# Antibody variants against a Haloarculaceae Rec domain

Target, a Rec domain from Haloarculaceae: MADTIAVLLVDEDTDVLELTQTFLELEDDTISVTTETSARDALDRLESESFDCVVSDYSMPSMSGIEFLQEVRDRVPGLPFFFFTGKDREEVETEAGDIEITGHVRKGTGTERYGELADEIRSAVERS

Starting antibody Fv (H: for heavy and L: for light, each chain numbered sequentially): VH: QITLKESGPTLVKPTQTLTLTCTVSGFSLTEYDVHWIRQPPGKALEWLGVIGYRGKKHYNAAFMSRLTITKDNSKNQVVLTMNNMDPVDTATYYCARPGDGYSGLEYWGQGTLVTVSS VL: DIQMTQSPSSLSASVGDRVTITCKASQDILLLLAWYQQKPGKAPKLLIYDASNRATGVPDRFSGSGYGTDFTFTISSLQPEDIATYFCQQPFFGVLTFGQGTKLEIK

Structure prediction before any mutation:
């Protein structure tokens, strides 16, 4: 069987989770998405399951995307981590400072963004 | 402040080529798609096509044979070219940018009326 | 191509009335539907995106709902400034399709 790329997708909006999961899995049938609506629950899942990549919203109510990234890095150093967000890349990188982000893809209309996200995920997983 | 503005000729003769320029401000063409839409007088909106933030193009099949969309990211310009204009192509032409959701064109130019007539 | 069937094509109502407009997509479009208001001589104004989210500055009386193929747009209490044509629109897979519009008039 072809190897599955296990992606943990985190966003507080369940409609966004369903939409993003649907289009990512359509773009690449080796991608398998697990969704969580909170950063805390996502961290719990990372402690009990193996993932190849994390994709997270930036603006989350109880734990910001940067805080979540830091918690992921503390638990699984080197795990590919992407922001999928309405914020532009420069703004996110400014707030992240020295923390390395594997990639950033902007939310928006059309399928080009999901193709970009799938390509970035595949490339990052192949390098690790 | 995010703006889009259409510019170009307002009168075109049948068979001529229409070229319209959308000049954008307040956002980067490397981060947002730009769409072209037209509206014949008293009729529904018709989507013409899009140029994506990475440069990928999609055209409405009805116009595909005579439509070209290009952009220059450094000049903040998106250009619509439509060949072989006909009086039925008389319409107000708009450029528009998506919002931050998965649907919806949040920012529109004011539009420019193009009349195709002898 | 995904076709959008909008109903009714025209509507006359009184100030204070609840107004409902529907859109039906020919295929499943998930939540990918927007609603616009257009007044004569003006560009369309986005009211609702992703089926149910109000755009910035849009009054609470405007709402949307739906998922899949059947979508509803509602004005809870019609105001005089709401005289306009209303359009639905879907942006699925590189083709944007607009409904034919609903012309709303005040009695």
């Amino acid at each position: 069987m072809a190897d599955t790329i296990a992606v943990l997708l985190v966003d507080e909006d369940t409609d966004v989770l369903e939409l993003t999961q649907t289009f990512l899995e359509l773009e690449d049938d080796t991608i398998s998405v697990t969704t969580e609506t909170s950063a805390r629950d996502a961290l719990d899942r990372l402690e009990s399951e193996s993932f190849d990549c994390v994709v997270s919203d930036y603006s989350m109510p109880s734990m910001s995307g940067i805080e979540f990234l830091q918690e992921v890095r503390d638990r699984v150093p080197g795990l590919p981590f992407f922001f999928f967000t309405g914020k532009d890349r420069e703004e996110v990188e400014t707030e992240a400072g020295d923390i390395e982000i594997t990639g950033h893809v902007r939310k928006g209309t059309g399928t080009e963004r999901y193709g970009e996200l799938a390509d970035e995920i595949r490339s990052a997983v192949e390098r690790s | 402040q995010i703006t889009l503005k259409e510019s170009g000729p307002t009168l075109v003769k049948p068979t001529q080529t229409l070229t319209l320029t959308c000049t954008v401000s307040g956002f980067s063409l490397t981060e947002y798609d730009v769409h072209w839409i037209r509206q014949p007088p008293g009729k529904a909106l018709e989507w013409l096509g899009v140029i994506g933030y990475r440069g990928k193009k999609h055209y409405n099949a009805a116009f595909m044979s005579r439509l070209t969309i290009t952009k220059d990211n450094s000049k903040n310009q998106v250009v619509l070219t439509m060949n072989n204009m006909d009086p039925v192509d008389t319409a107000t032409y708009y450029c528009a940018r998506p919002g931050d959701g998965y649907s919806g064109l949040e920012y529109w130019g004011q539009g420019t009326l193009v009349t195709v007539s002898s | 191509d995904i076709q959008m069937t909008q109903s009714p094509s025209s509507l006359s109502a009184s100030v204070g009335d609840r107004v409902t407009i529907t859109c039906k997509a020919s295929q499943d479009i998930l939540l990918l539907l927007a609603w616009y208001q257009q007044k004569p001589g003006k560009a369309p104004k986005l009211l609702i995106y992703d089926a149910s989210n109000r755009a910035t500055g849009v009054p609470d009386r405007f709402s949307g709902s739906g998922y899949g193929t059947d979508f509803t747009f509602t004005i809870s209490s019609l105001q005089p400034e709401d005289i306009a044509t209303y359009f639905c629109q879907q942006p699925f897979f590189g083709v944007l399709t607009f409904g034919q519009g609903t012309k709303l008039e005040i009695k």

All structures and binding effects here are computed predictions that only experiments could confirm.

1. Problem: The starting design is the first template, the running best against which each mutation is judged. Its H:Tyr32, in CDR-H1, lies against target Arg106 and hydrogen bonds to it. What does H:Tyr32→Trp do? Solution: It is predicted to weaken binding, so tyrosine stays. The variant cannot be placed reliably on the target, but the larger ring and missing hydroxyl may suit the arginine less well.

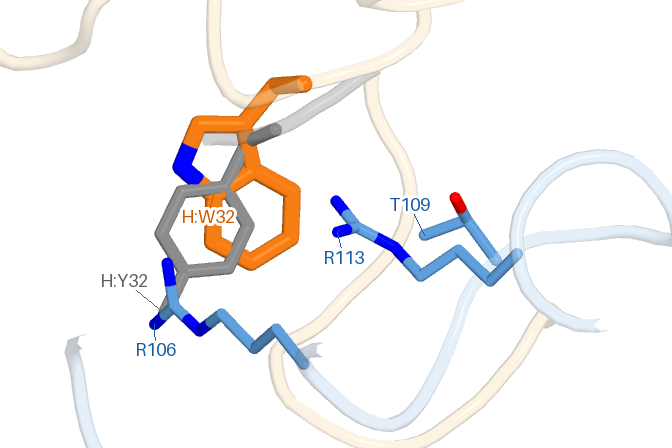
H:Tyr32→Trp is shown with the old side chain in gray, the new one in orange, and target Arg106, Thr109 and Arg113 in blue. Here and below, any dashes link polar atoms that lie close in one sampled model; a bond that most other predictions lack is treated as absent in the text.

2. Problem: In CDR-L1, L:Leu32 rests on the hydrophobic helix residues Leu19 and Phe23 of the target. How does L:Leu32→Ile fare? Solution: The predicted loss is large, and the template is unchanged. No dependable binding geometry emerges. Isoleucine is as hydrophobic as leucine but branches closer to the backbone, which suggests that shape matters here.

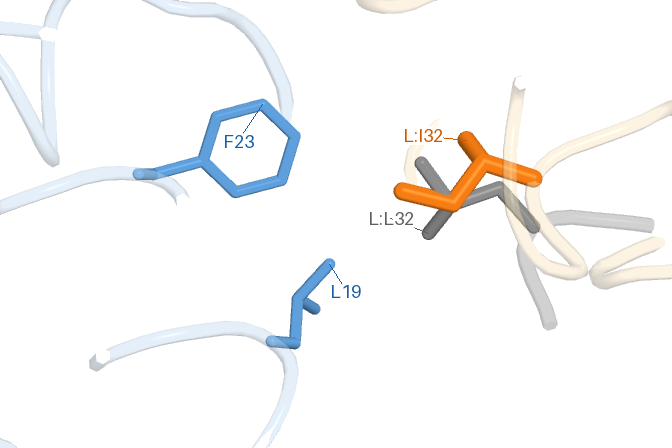
L:Leu32→Ile is shown beside target Leu19 and Phe23.

3. Problem: H:Asp100, in CDR-H3, forms a salt bridge with Arg106 on a target strand. What follows from H:Asp100→Glu? Solution: The variant is predicted to bind better and becomes the template. In place of the salt bridge, H:Glu100 makes a backbone-to-backbone hydrogen bond with target Thr109, and H:Gly101 does likewise. H:Arg54 gains a salt bridge to target Asp119 and H:Asp33 packs against target Glu112. H:Glu31 is no longer near the like charge of target Asp88, though H:Tyr32 loses its packing on target Arg106. The benefit may come from this resettling of the heavy chain more than from the acid group itself.

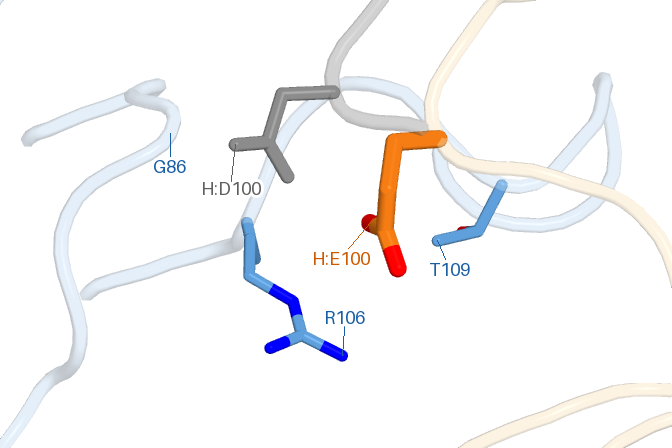
H:Asp100→Glu is shown with target Gly86, Arg106 and Thr109.

4. Problem: The ring of H:Tyr102, in CDR-H3, sits against target Leu19, Gly108 and Tyr114. What is the effect of H:Tyr102→Asn? Solution: The predicted effect is negative, and tyrosine is kept. Asparagine only grazes target Thr109, and H:Gly101 loses its backbone bonds to target Thr109 and Gly110. Contact with target Glu112 shifts from H:Asp33 to H:Tyr53 and H:Arg54. A small polar side chain probably cannot fill the space between the target's helices and loop.

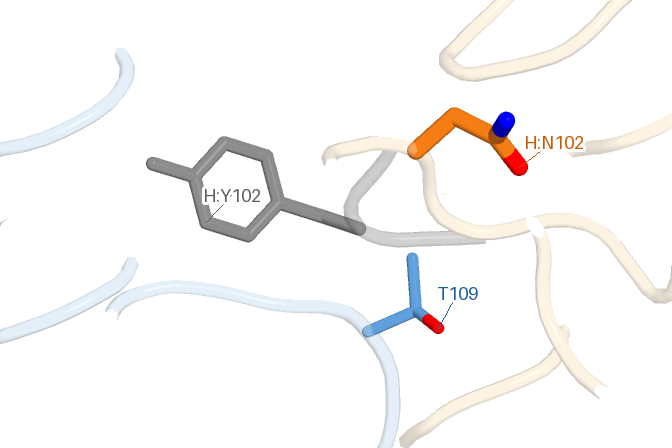
H:Tyr102→Asn is shown near target Thr109, with the old binder laid onto the new pose.

5. Problem: H:Gly99, also in CDR-H3, makes only glancing contact with target Thr109. What happens with H:Gly99→Tyr? Solution: The mutation is predicted to diminish binding and is dropped. Tyrosine makes the same faint contact, so the contacts do not explain the result. The loop may depend on glycine's flexibility.

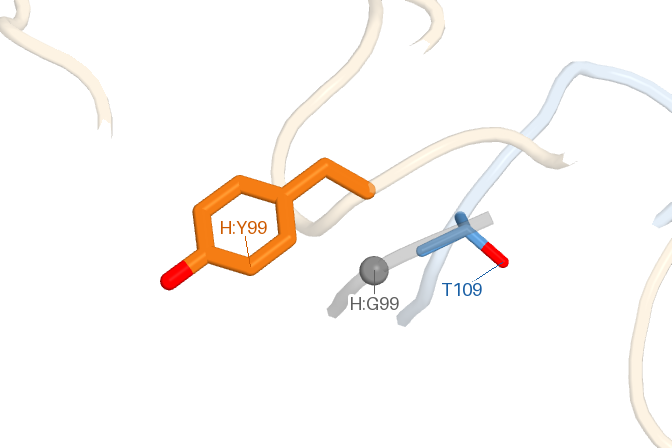
H:Gly99→Tyr is shown next to target Thr109.

6. Problem: In the template carrying H:Glu100, L:Leu32 still touches target Leu19 and Phe23. How does L:Leu32→Ile fare in this setting? Solution: Again it is predicted to bind far worse, and leucine stays. The modelled complex is uncertain, but the repeated result suggests a local shape preference that the heavy-chain mutation does not relieve.

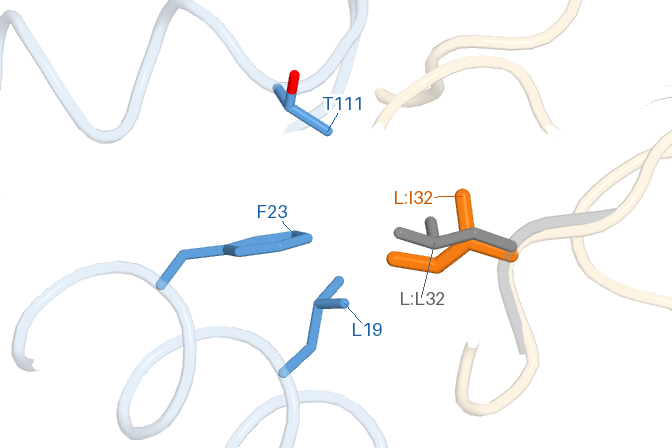
L:Leu32→Ile is overlaid on the template's pose with target Leu19, Phe23 and Thr111.

7. Problem: L:Phe92, in CDR-L3, packs against target Phe23. What does L:Phe92→Gly do? Solution: It is predicted to weaken binding greatly and is not kept. The variant has no trustworthy placement on the target. Removing the ring likely uncovers hydrophobic surface, and glycine may also loosen the loop.

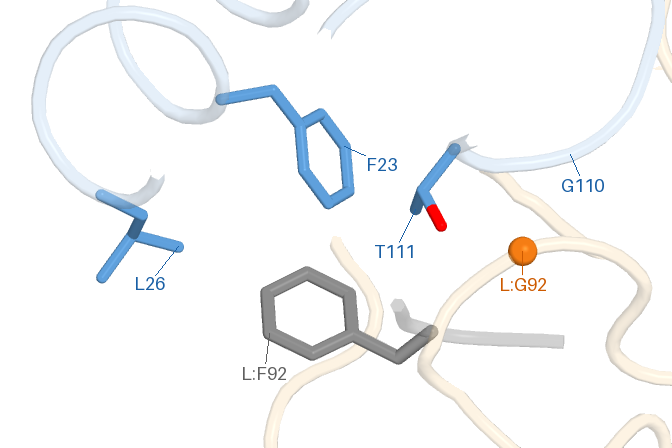
L:Phe92→Gly is shown with target Phe23, Leu26, Gly110 and Thr111.

8. Problem: H:Glu100 bonds through its backbone to the backbone of target Thr109. What comes of H:Glu100→Tyr? Solution: A large predicted loss leaves glutamate in place. The new contacts cannot be assigned with confidence. Although tyrosine has the same backbone groups, its bulky ring may keep CDR-H3 from lying close to the target loop.

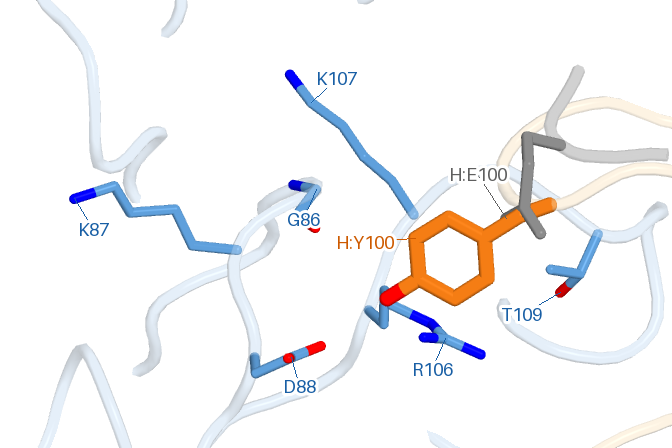
H:Glu100→Tyr is overlaid on the template's pose with target Gly86, Lys87, Asp88, Arg106, Lys107 and Thr109.

9. Problem: L:Leu30, in CDR-L1, lies along a target helix at Glu18, Leu19 and Thr22. How does L:Leu30→His compare? Solution: The predicted effect is strongly negative, so the template stands. The bound arrangement is unresolved, but a flat, polar imidazole plausibly fits against target Leu19 less well than an aliphatic side chain.

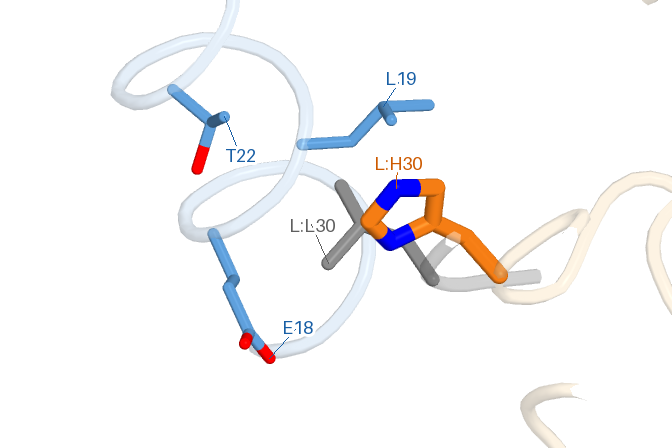
L:Leu30→His is shown beside target Glu18, Leu19 and Thr22.

10. Problem: In CDR-H2, H:Tyr53 leans on the target's helical Arg113 and Glu116 and hydrogen bonds to the latter. What is the result of H:Tyr53→Trp? Solution: The variant is predicted to bind far worse and is set aside. It yields no reliable complex. Tryptophan lacks the hydroxyl, and its wider ring may be unable to reproduce both the packing and the hydrogen bond.

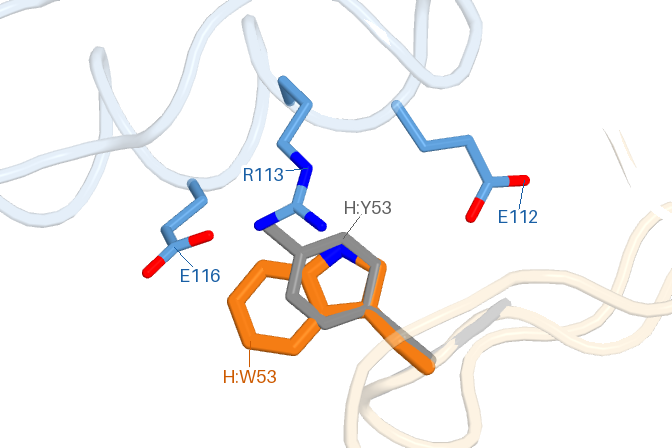
H:Tyr53→Trp is overlaid on the template's pose with target Glu112, Arg113 and Glu116.

11. Problem: L:Leu32 contacts target Leu19 and Phe23. What happens when L:Leu32→Phe puts an aromatic ring there? Solution: This is predicted to diminish binding sharply, and leucine remains. The ring's position is uncertain. Since both isoleucine and phenylalanine fare poorly, the site seems to need leucine's size and branching as well as its hydrophobicity.

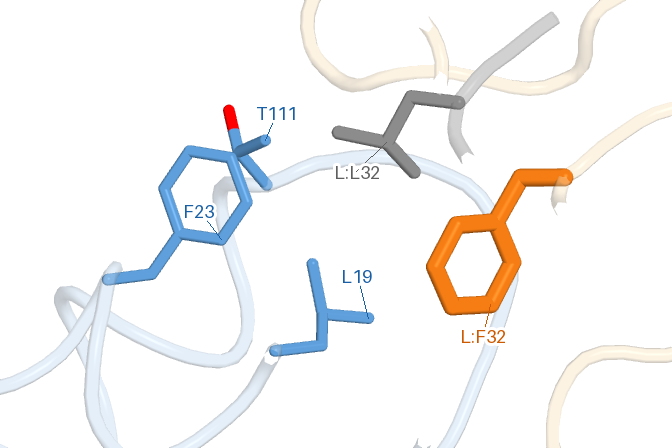
L:Leu32→Phe is shown with target Leu19, Phe23 and Thr111.

12. Problem: H:Glu100 still shares a backbone hydrogen bond with target Thr109. What does H:Glu100→Asn bring? Solution: It brings a large predicted loss and is discarded. The model is too uncertain to show contacts. Asparagine and aspartate both trail glutamate, perhaps because their short polar side chains can compete for backbone hydrogen bonds and alter the loop's shape.

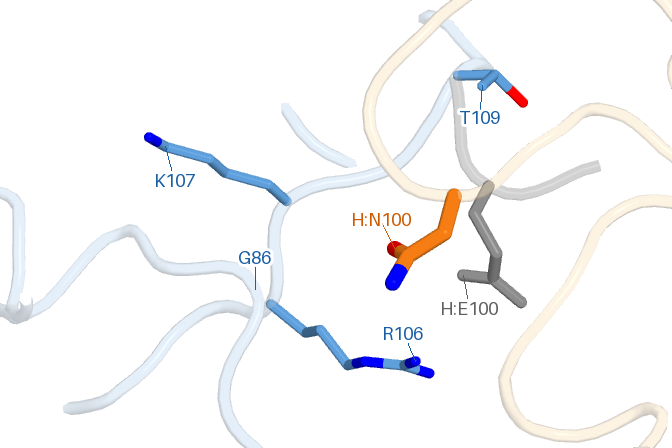
H:Glu100→Asn is shown with target Gly86, Arg106, Lys107 and Thr109.

13. Problem: L:Gly94, in CDR-L3, makes a backbone hydrogen bond to target Thr111. How does L:Gly94→His fare? Solution: It is predicted to strengthen binding and joins H:Glu100 in the template. Histidine hydrogen bonds to target Glu27, which L:Phe93 now also touches, while H:Gly101 loses its backbone bond to target Gly110. The likely advantage is a polar side chain that reaches an acid at the edge of the hydrophobic patch.

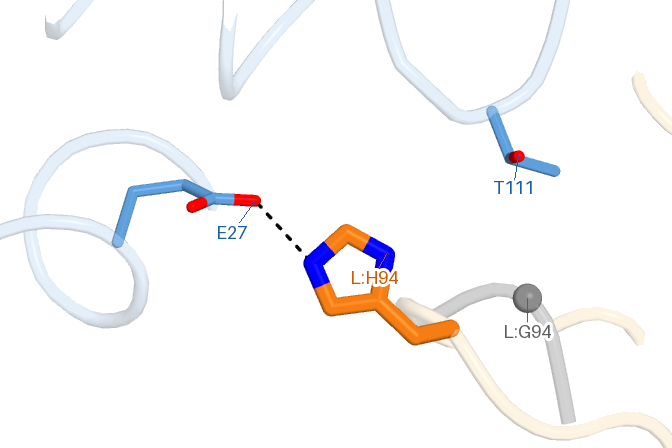
L:Gly94→His is shown with target Glu27 and Thr111.

14. Problem: Neighboring L:Phe93 covers target Phe23, Leu26 and Glu27. What is the effect of L:Phe93→Pro? Solution: The mutation is predicted to boost binding greatly and is carried forward. Of those contacts, proline keeps only target Phe23, but it adds a backbone hydrogen bond to target Thr111. Backbone bonds also register again from H:Glu100 to target Thr109 and from H:Gly101 to target Gly110. Proline may hold CDR-L3 in a shape that seats both chains better against the target loop.

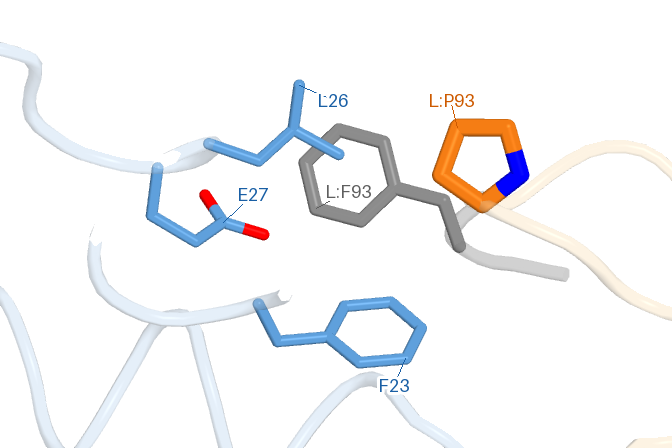
L:Phe93→Pro is shown beside target Phe23, Leu26 and Glu27.

15. Problem: H:Tyr32 now hydrogen bonds to target Arg106 and rests on target Thr109. What follows from H:Tyr32→Thr? Solution: The variant is predicted to bind worse, so tyrosine is retained. Threonine makes no lasting contact. H:Pro98 gains packing on target Gly110, but the backbone bonds from H:Glu100 to target Thr109 and from L:Pro93 to target Thr111 disappear. Together with step 1, this suggests that the position needs tyrosine's combination of reach and hydroxyl.

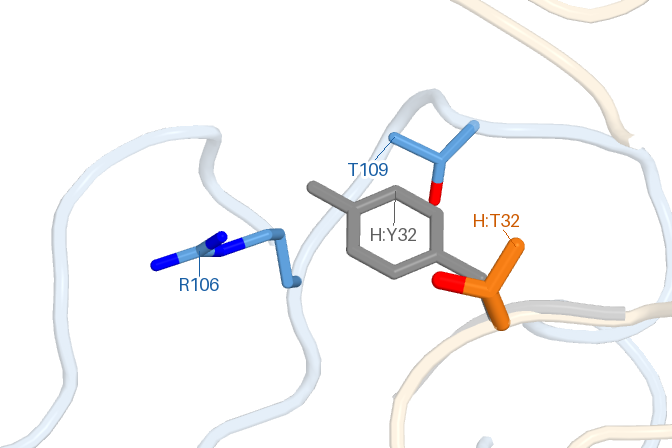
H:Tyr32→Thr is shown with target Arg106 and Thr109.

16. Problem: In the current template, H:Glu100 has a salt bridge to target Arg106 as well as its backbone bond to target Thr109. What does H:Glu100→Ala do? Solution: Predicted binding is about the same, and the template keeps glutamate. Alanine gives up the salt bridge but preserves the backbone bond, while H:Tyr102 gains a hydrogen bond to the backbone of target Gly108 and packing on target Thr111. The charge appears dispensable here, either because the backbone fit matters more or because the new contacts compensate.

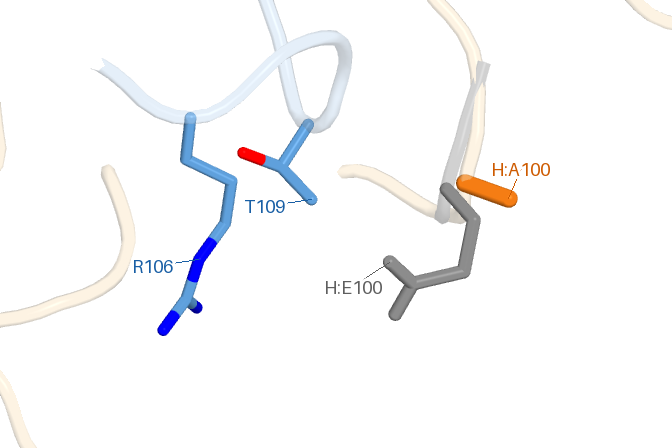
H:Glu100→Ala is shown with target Arg106 and Thr109.

The best design overall carries H:Asp100→Glu + L:Phe93→Pro + L:Gly94→His. It is predicted to bind far better than the start, and its interface is modelled with confidence.

Final sequence: VH: QITLKESGPTLVKPTQTLTLTCTVSGFSLTEYDVHWIRQPPGKALEWLGVIGYRGKKHYNAAFMSRLTITKDNSKNQVVLTMNNMDPVDTATYYCARPGEGYSGLEYWGQGTLVTVSS VL: DIQMTQSPSSLSASVGDRVTITCKASQDILLLLAWYQQKPGKAPKLLIYDASNRATGVPDRFSGSGYGTDFTFTISSLQPEDIATYFCQQPFPHVLTFGQGTKLEIK

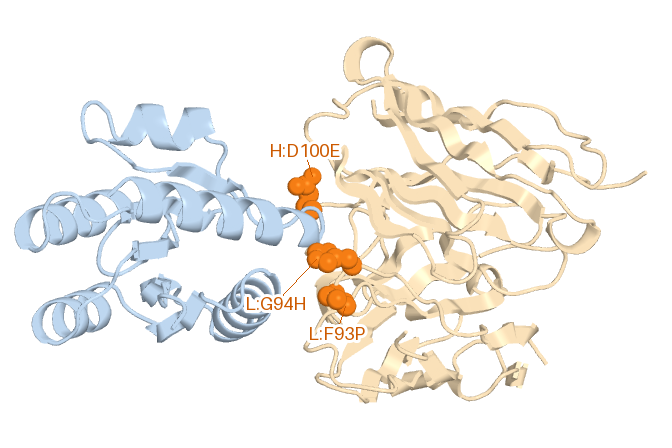
The whole final complex is shown with the target in pale blue, the binder in pale orange, and the side chains that differ from the start as orange spheres.

The predictions favor a binder that covers the target's hydrophobic helix face, around Leu19, Phe23 and Leu26, with closely fitting nonpolar side chains: L:Leu30, L:Leu32 and L:Phe92. Beside them, they favor rigid L:Pro93, whose backbone bonds to target Thr111, and polar L:His94, which reaches target Glu27.

Along the target loop from Lys107 to Gly110, the models favor backbone pairing through H:Glu100 and H:Gly101, flanked by flexible H:Gly99 and aromatic H:Tyr102. Alanine serves about as well as glutamate at H:100. Tyrosine is preferred at H:32 and H:53, where it combines packing with hydrogen bonds to target Arg106 and Glu116, respectively. H:Arg54 adds a modelled salt bridge to target Asp119, though no step tests it directly.

The predictions argue against stripping the rings from L:Phe92, H:Tyr32 or H:Tyr102, enlarging H:Tyr32 or H:Tyr53 to tryptophan, and placing tyrosine at H:99 or H:100. They also disfavor aspartate or asparagine at H:100, histidine at L:30, and even the hydrophobic substitutes isoleucine and phenylalanine at L:32.